Side-chain changes in a minibinder against a MerR family regulator

This site on a MerR family transcriptional regulator from Burkholderiales posed two chemical problems at once. An extended strand, rich in threonine, valine and isoleucine, offered backbone groups in need of hydrogen-bond partners. Beside it, a helical surface mixed hydrophobic side chains with arginines and aspartates, so a binder had to cover nonpolar surface while accommodating the charges around it.

Target sequence: MKSVTITQTTIVCPADPLTADDLARACEAELEWVRRLVEVGIVAAHGEHPAAWRFESTDLRRAMDARRLERDFGAGLDAAALILDLSQEIRRLKGQLRALGLNG

Starting design, an 85-residue minibinder: GSVLEEYAEALRGVTYNFPAPVTVESLDEVKRLAYDVLKEYMGEVISEADVDMAYYEDDDGNIRVYAIVDYDGDTQPFPLIFQVV

This is the structural model for those sequences.
Amino acid sequence: MKSVTITQTTIVCPADPLTADDLARACEAELEWVRRLVEVGIVAAHGEHPAAWRFESTDLRRAMDARRLERDFGAGLDAAALILDLSQEIRRLKGQLRALGLNG
Amino acid sequence: GSVLEEYAEALRGVTYNFPAPVTVESLDEVKRLAYDVLKEYMGEVISEADVDMAYYEDDDGNIRVYAIVDYDGDTQPFPLIFQVV
């Protein structure tokens, strides 16, 4: 979009929590979309007001995947939630195979 | 103790200085730059990993890149802040 000039970058580990606005921007979406993610259970939030919500990098990954499912497949968010839960289970099972010394 | 956990600890707060200022004009260029920086420090791990990225401009006008790295059954974030001049 805009041309910007960069001289350095800093790797920030551990990651700072993201606000709802950060999450929305990272997903090319609006704050209302983040509220819908919380409503359907794609990400969890504590507190009644979105201004106090904080999200971790695992929440960001789930939000990014939900956005892709919407864009690429036209999936509704409740279907996206199910797909994400299944994907997480597959990753867990692959991790169990690796812990047992099997090719996963 | 995973490989990614070891890198996350080793790279805490590391600043990478580009040899010359880099101008980026697109999200794809920012993501490629972030990948190259991570590859500089993590080499083959990044080449073999699944790396997913999100980008946004923060309130200070800097670019934040969240690189989510999946390697060997482990997932770790490697967030980068690109200082815009």

Nothing here was measured, and both the structures and the outcomes are computed predictions. In the starting model, binder strands 1, 2 and 5 made backbone hydrogen bonds along target residues V4 to V12, while strands 3 and 4 faced the target's helices. Each variant was made from the running best and compared with it.

1. Scoring of R12F against the target placed it below the running best in predicted binding. In a binder loop, R12 had hydrogen-bonded to the backbone of target C13 and rested against C13 and P14. Phenylalanine, whose ring cannot donate that bond, touched target V12 instead. Binder P77, F78 and P79 also lost contacts with target C13 or A15, suggesting that the arginine helped seat this target loop.

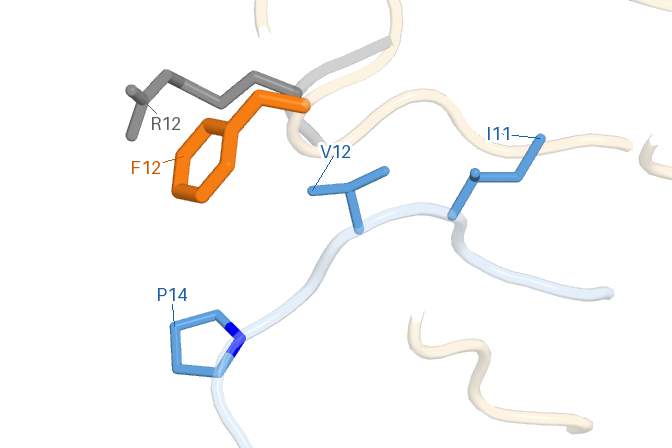
R12F near target I11, V12 and P14, with the old binder laid onto the new pose, the old side chain gray, the new one orange and target residues blue. Throughout, dashed lines are the polar contacts of just the one model drawn; the discussion ignores those that don't recur across predictions.

2. Binding to the target under A54L was predicted to be severely impaired. The methyl group of A54, on binder strand 3, had fitted against target A26 and M64. With leucine, the binder could not be placed reliably, so there were no new contacts to interpret. A lack of room for the branched side chain was a plausible cause.

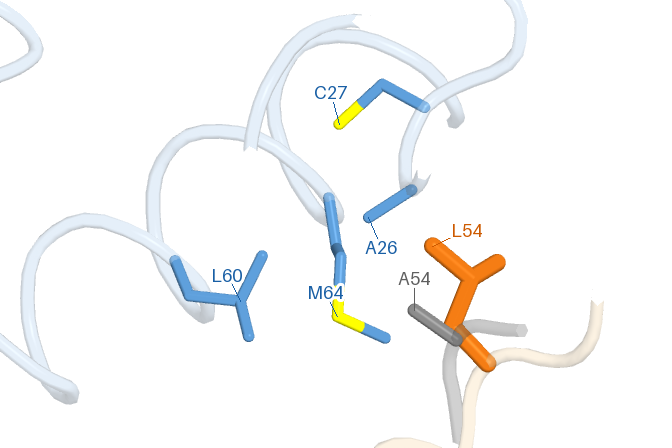
A54L with target A26, C27, L60 and M64.

3. Predicted affinity after I81M was essentially unchanged. On binder strand 5, methionine kept the backbone hydrogen bonds to target T9 and T10 but gave up the isoleucine's contact with V12, while binder Y56 reached target L18. The backbone pairing seemed to matter more than the exact hydrophobic shape. The change was not kept.

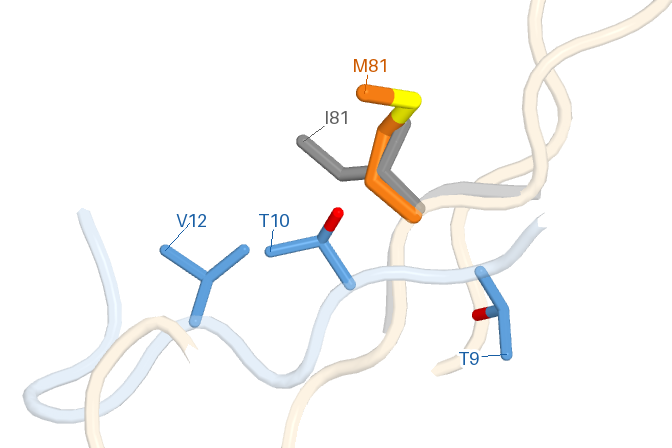
I81M with target T9, T10 and V12.

4. Computed scoring put A54E below the running best. Glutamate exchanged the alanine's contacts with target A26 and M64 for salt bridges to R68 and R71. Nearby packing shifted, with binder Y66 leaving target L18 for A26 and M64. Both a charged and a nonpolar replacement had now fared worse than alanine, which pointed to small size as the useful property here.

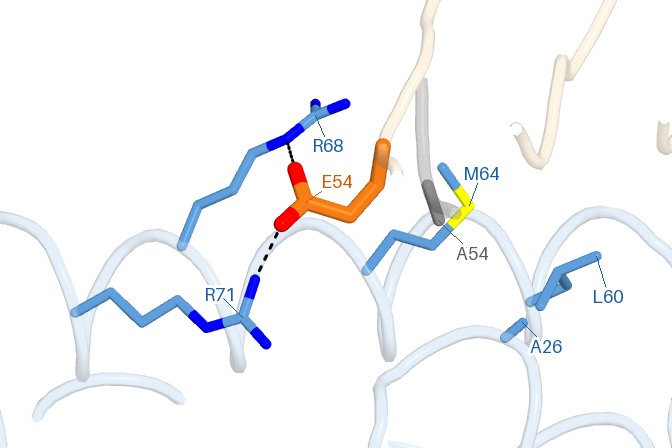
A54E with target A26, L60, M64, R68 and R71.

5. Modelled binding under D72Q was preserved. Neither side chain at this binder loop position held a lasting contact with the target, which probably explained why removing the charge mattered little. Elsewhere, binder N17 gained a hydrogen bond to target Q8, and binder A54 lost touch with target A26. D72 was retained.

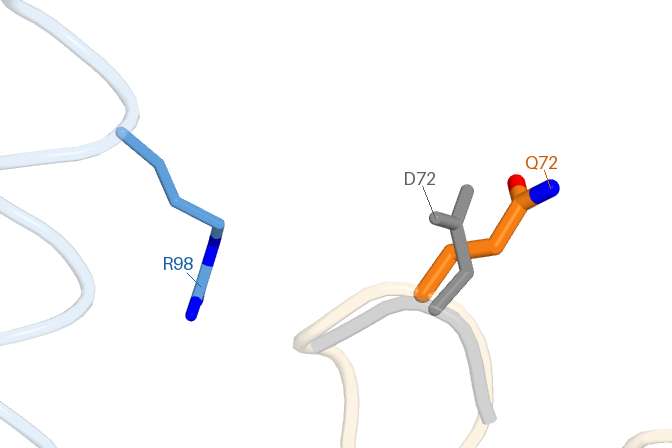
D72Q with target R98.

6. Affinity after D70G was expected to stay about the same. On binder strand 4, D70 had formed a salt bridge with target R61, and glycine put nothing in its place. The ion pair apparently contributed little overall, as is common when water competes for both charges. The running best kept its aspartate.

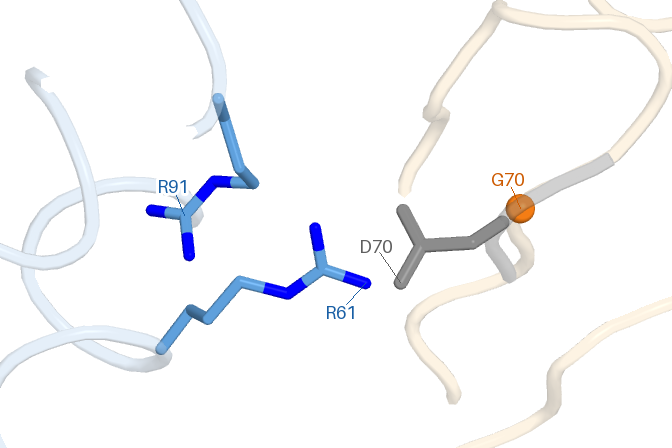
D70G with target R61 and R91.

7. The prediction for Y66D placed it far below the running best. The tyrosine on binder strand 4 had lain against target L18 and L60, whereas aspartate paired with target R25. Binder D59 lost its own salt bridge to that arginine, and binder R64 came close to it, setting like charges together. Uncovering the two leucines likely cost much more than the new ion pair returned.

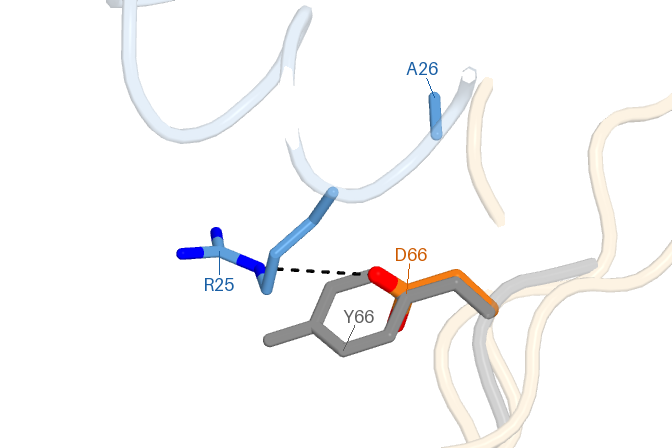
Y66D with target R25 and A26, the old binder laid onto the new pose.

8. Predicted binding under V85T was improved. At the binder's C terminus, valine had paired with the backbone of target T5 and touched T5 and T7. Threonine kept the pairing and the T7 contact, and traded packing against T5 for another hydrogen bond to its backbone. A hydroxyl on a similarly shaped side chain seemed to suit this polar spot. Elsewhere, binder L27 met target M1, and binder Y16 stopped packing against target T9. V85T was carried forward.

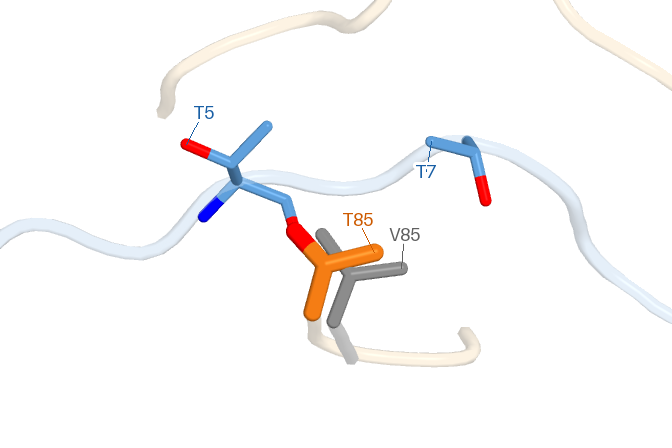
V85T with target T5 and T7.

9. Computed affinity after Y56Q was sharply reduced. From binder strand 3, tyrosine had hydrogen-bonded to target D22 and spread across D22, R25 and A26. Glutamine kept only the R25 contact. Binder A54 also lost target A26, and binder E57 lost its backbone hydrogen bond to target R25. The broad ring probably supported this edge of the interface in a way that a flexible amide could not.

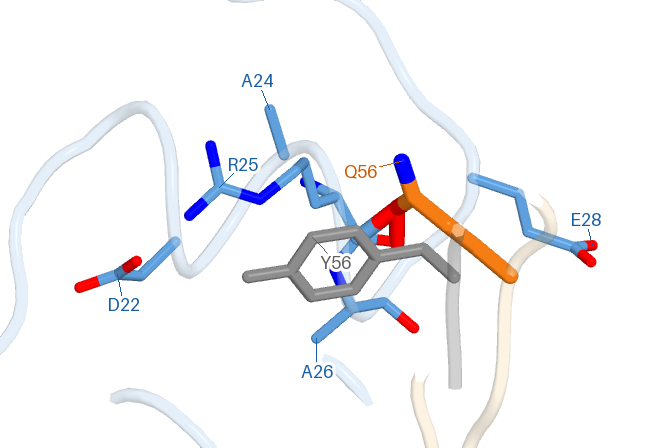
Y56Q with target D22, A24, R25, A26 and E28.

10. Scoring of I68F placed it far above the running best in predicted binding. Isoleucine on binder strand 4 had reached target L60 and R61, and phenylalanine extended that coverage to S57 and M64. Binder D52 gained a salt bridge to target R61, although some packing was lost elsewhere. The larger, flat ring appeared to fit the helical face more fully, since even arginine offers a nonpolar stem to lean on. I68F joined V85T in the running best.

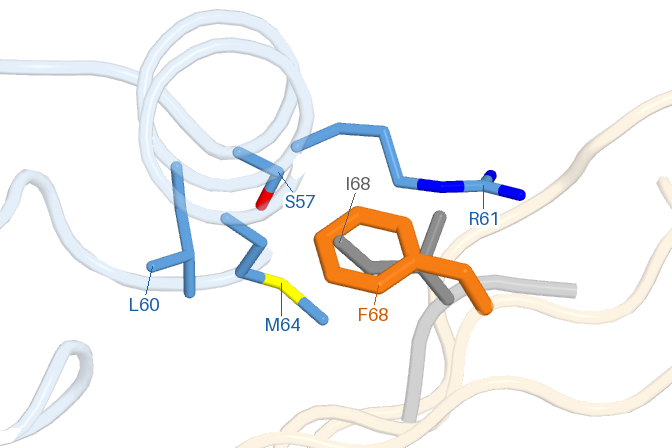
I68F with target S57, L60, R61 and M64.

11. Binding under Y16K was predicted to be preserved. In the running best, this residue on binder strand 1 held target T9 only through a backbone hydrogen bond, which lysine also made. The ring therefore seemed dispensable. Added contacts, including binder R12 with target P14, brought no clear advantage, and Y16 stayed.

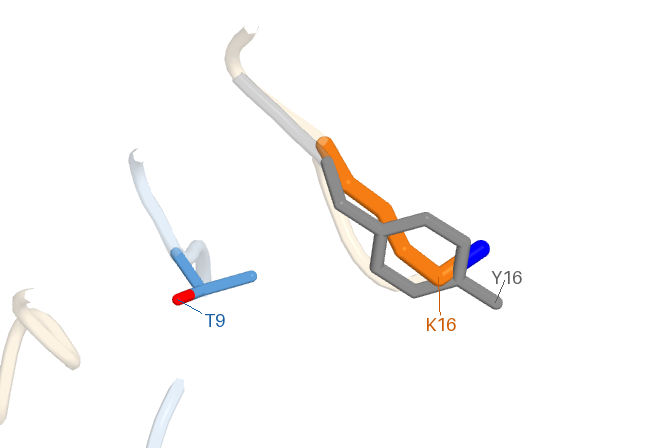
Y16K with target T9.

12. Modelled affinity after F68Y was reduced. The added hydroxyl on binder strand 4 hydrogen-bonded to the backbone of target S57, and the ring still touched S57 and R61, but it left L60 and M64. The salt bridge from binder D52 to target R61 also disappeared. Satisfying the hydroxyl may have drawn the ring away from its hydrophobic partners. F68 was retained.

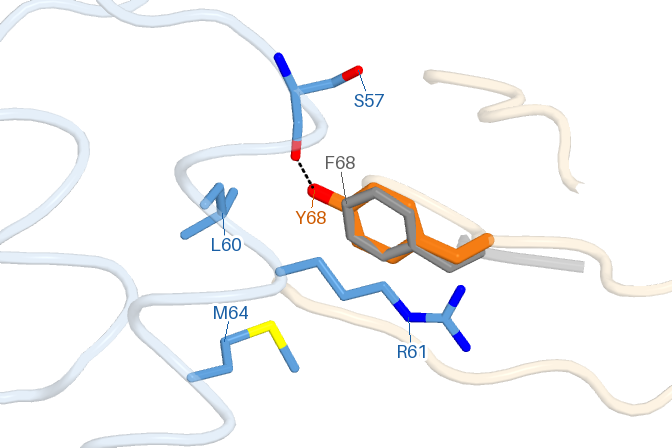
F68Y with target S57, L60, R61 and M64.

13. Computed scoring left D70W far below the running best. Tryptophan on binder strand 4 replaced the salt bridge to target R61 with packing against R61 and R91. Binder P79 lost its backbone pairing with target V12, binder P77 left target S57, and binder T23 lost its hydrogen bond to target T5. Because glycine had been tolerated here in the starting design, bulk that disturbed the pose was a likelier cause than the missing charge.

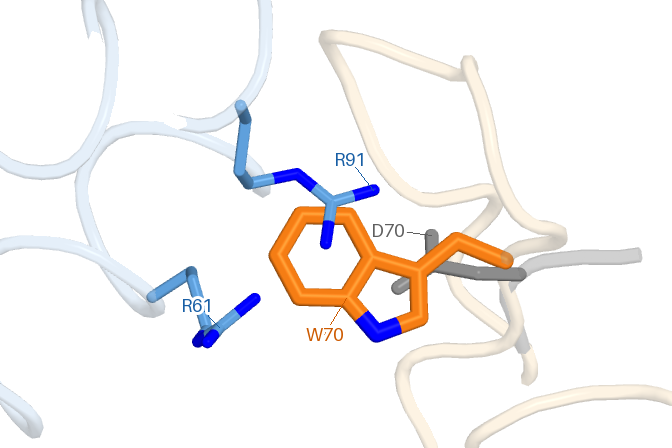
D70W with target R61 and R91, the old binder laid onto the new pose.

14. Expected binding under Q83K was preserved. On binder strand 5, lysine kept the backbone pairing and packing with target Q8 but lacked the glutamine's additional hydrogen bond to it. That bond appeared to add little as long as the main chain stayed paired. The change was not carried forward.

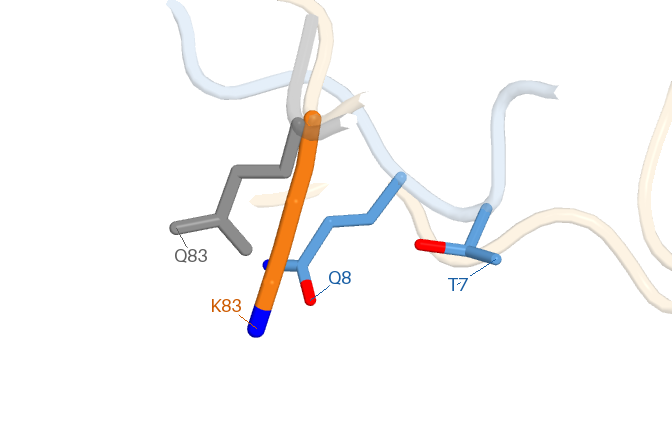
Q83K with target T7 and Q8.

15. Predicted affinity after L38I was reduced. Leucine in binder helix 2 had only grazed target I11, and isoleucine made no persistent target contact. Other positions gained contacts, so the interface did not readily explain the result. Isoleucine branches closer to the backbone and may have fitted the binder's own helix less well. L38 stayed.

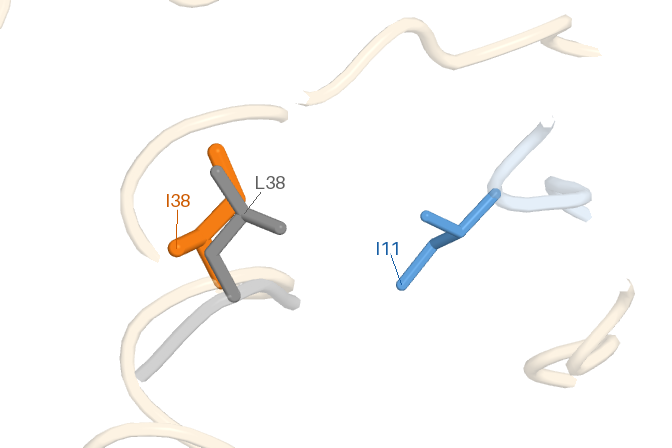
L38I with target I11.

16. The prediction for Y55A placed it above the running best. Both residues, on binder strand 3, only brushed target R25 and A26. Their neighbours gained packing, binder A54 against target A26 and binder Y56 against target L18. However, binder D59 moved near the like charge of target D22, and the salt bridge from binder D52 to target R61 was among the contacts lost. Removing the ring may have let the strand settle, but these mixed shifts left the cause uncertain. Y55A was carried forward.

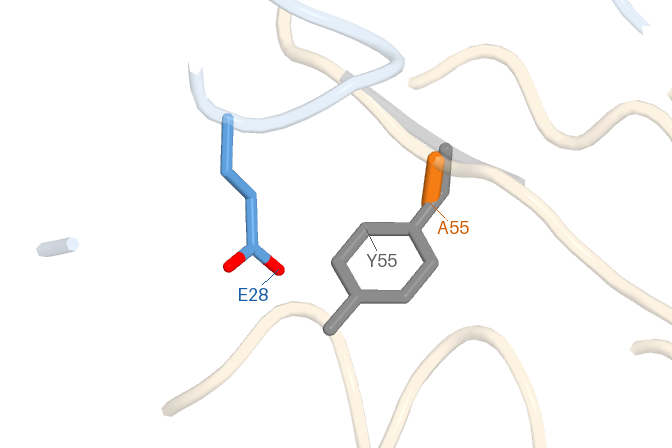
Y55A with target E28.

17. Computed binding under E57M was preserved. This residue on binder strand 3 bonded to target R25 through its backbone, so methionine could do the same. It also touched target M1, and binder T23 regained its hydrogen bond to target T5. Contact with a chain end, which is often mobile, may have been worth little. E57 was retained.

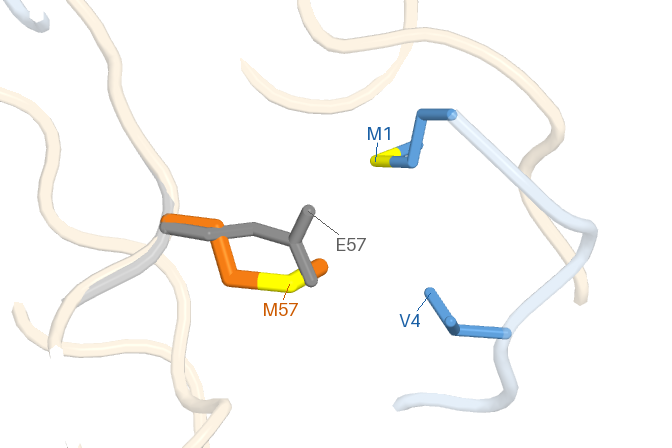
E57M with target M1 and V4.

18. Affinity after V84I was predicted to be about the same. Valine on binder strand 5 had touched target V4, and the longer isoleucine reached I6 as well. Binder Q83 meanwhile lost its backbone pairing with target Q8, possibly offsetting the extra hydrophobic contact. The change was not kept.

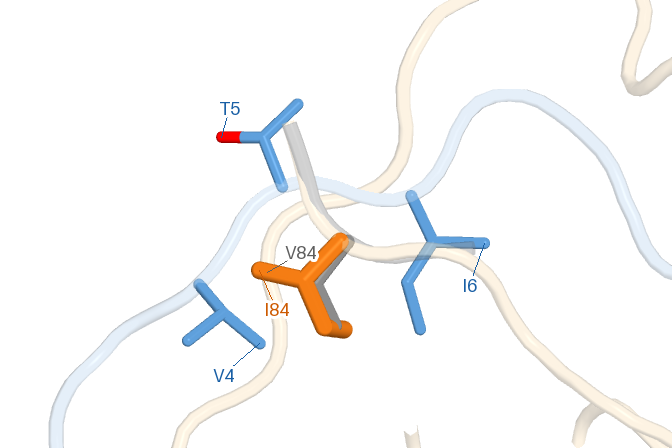
V84I with target V4, T5 and I6.

The best design overall carried Y55A+I68F+V85T. It ranked far above the start in predicted binding, and its interface was modelled with confidence.

Final sequence: GSVLEEYAEALRGVTYNFPAPVTVESLDEVKRLAYDVLKEYMGEVISEADVDMAAYEDDDGNIRVYAFVDYDGDTQPFPLIFQVT

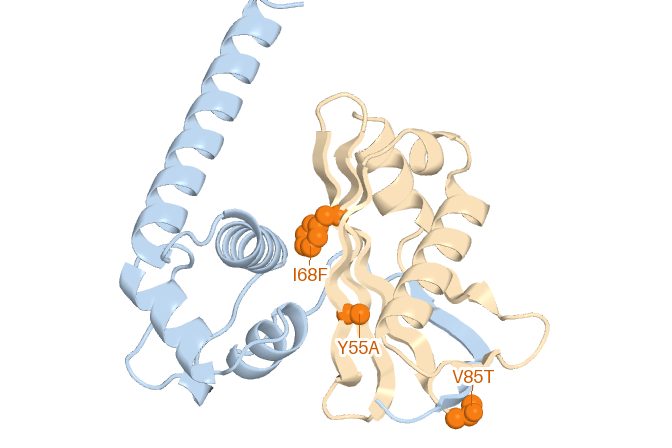
The whole final complex, with the target pale blue, the binder pale orange and the side chains changed by Y55A+I68F+V85T as orange spheres.

Along the target's strand, the predictions favored a binder that kept backbone pairing through strands 1, 2 and 5, with F18 and F82 among the hydrophobic residues alongside. Binder positions 16, 81, 83 and 84 each tolerated the replacement tried. Side-chain hydrogen bonds to the target backbone appeared more useful at the two ends of this segment, where binder R12 met target C13 and binder T85 met target T5.

On the target's helices, the predictions favored three aromatic binder residues: Y56 across target D22, R25 and A26, Y66 against target L18 and L60, and F68 over target S57, L60, R61 and M64. Alanine was preferred at binder positions 54 and 55, and leucine at 38, though the reasons at 55 and 38 were unclear. The changes to avoid were added bulk at 54 or 70, a hydroxyl on the ring at 68, and smaller polar residues in place of the rings at 56 and 66. Despite the target's many arginines, the predictions favored close nonpolar packing over salt bridges gained at its expense.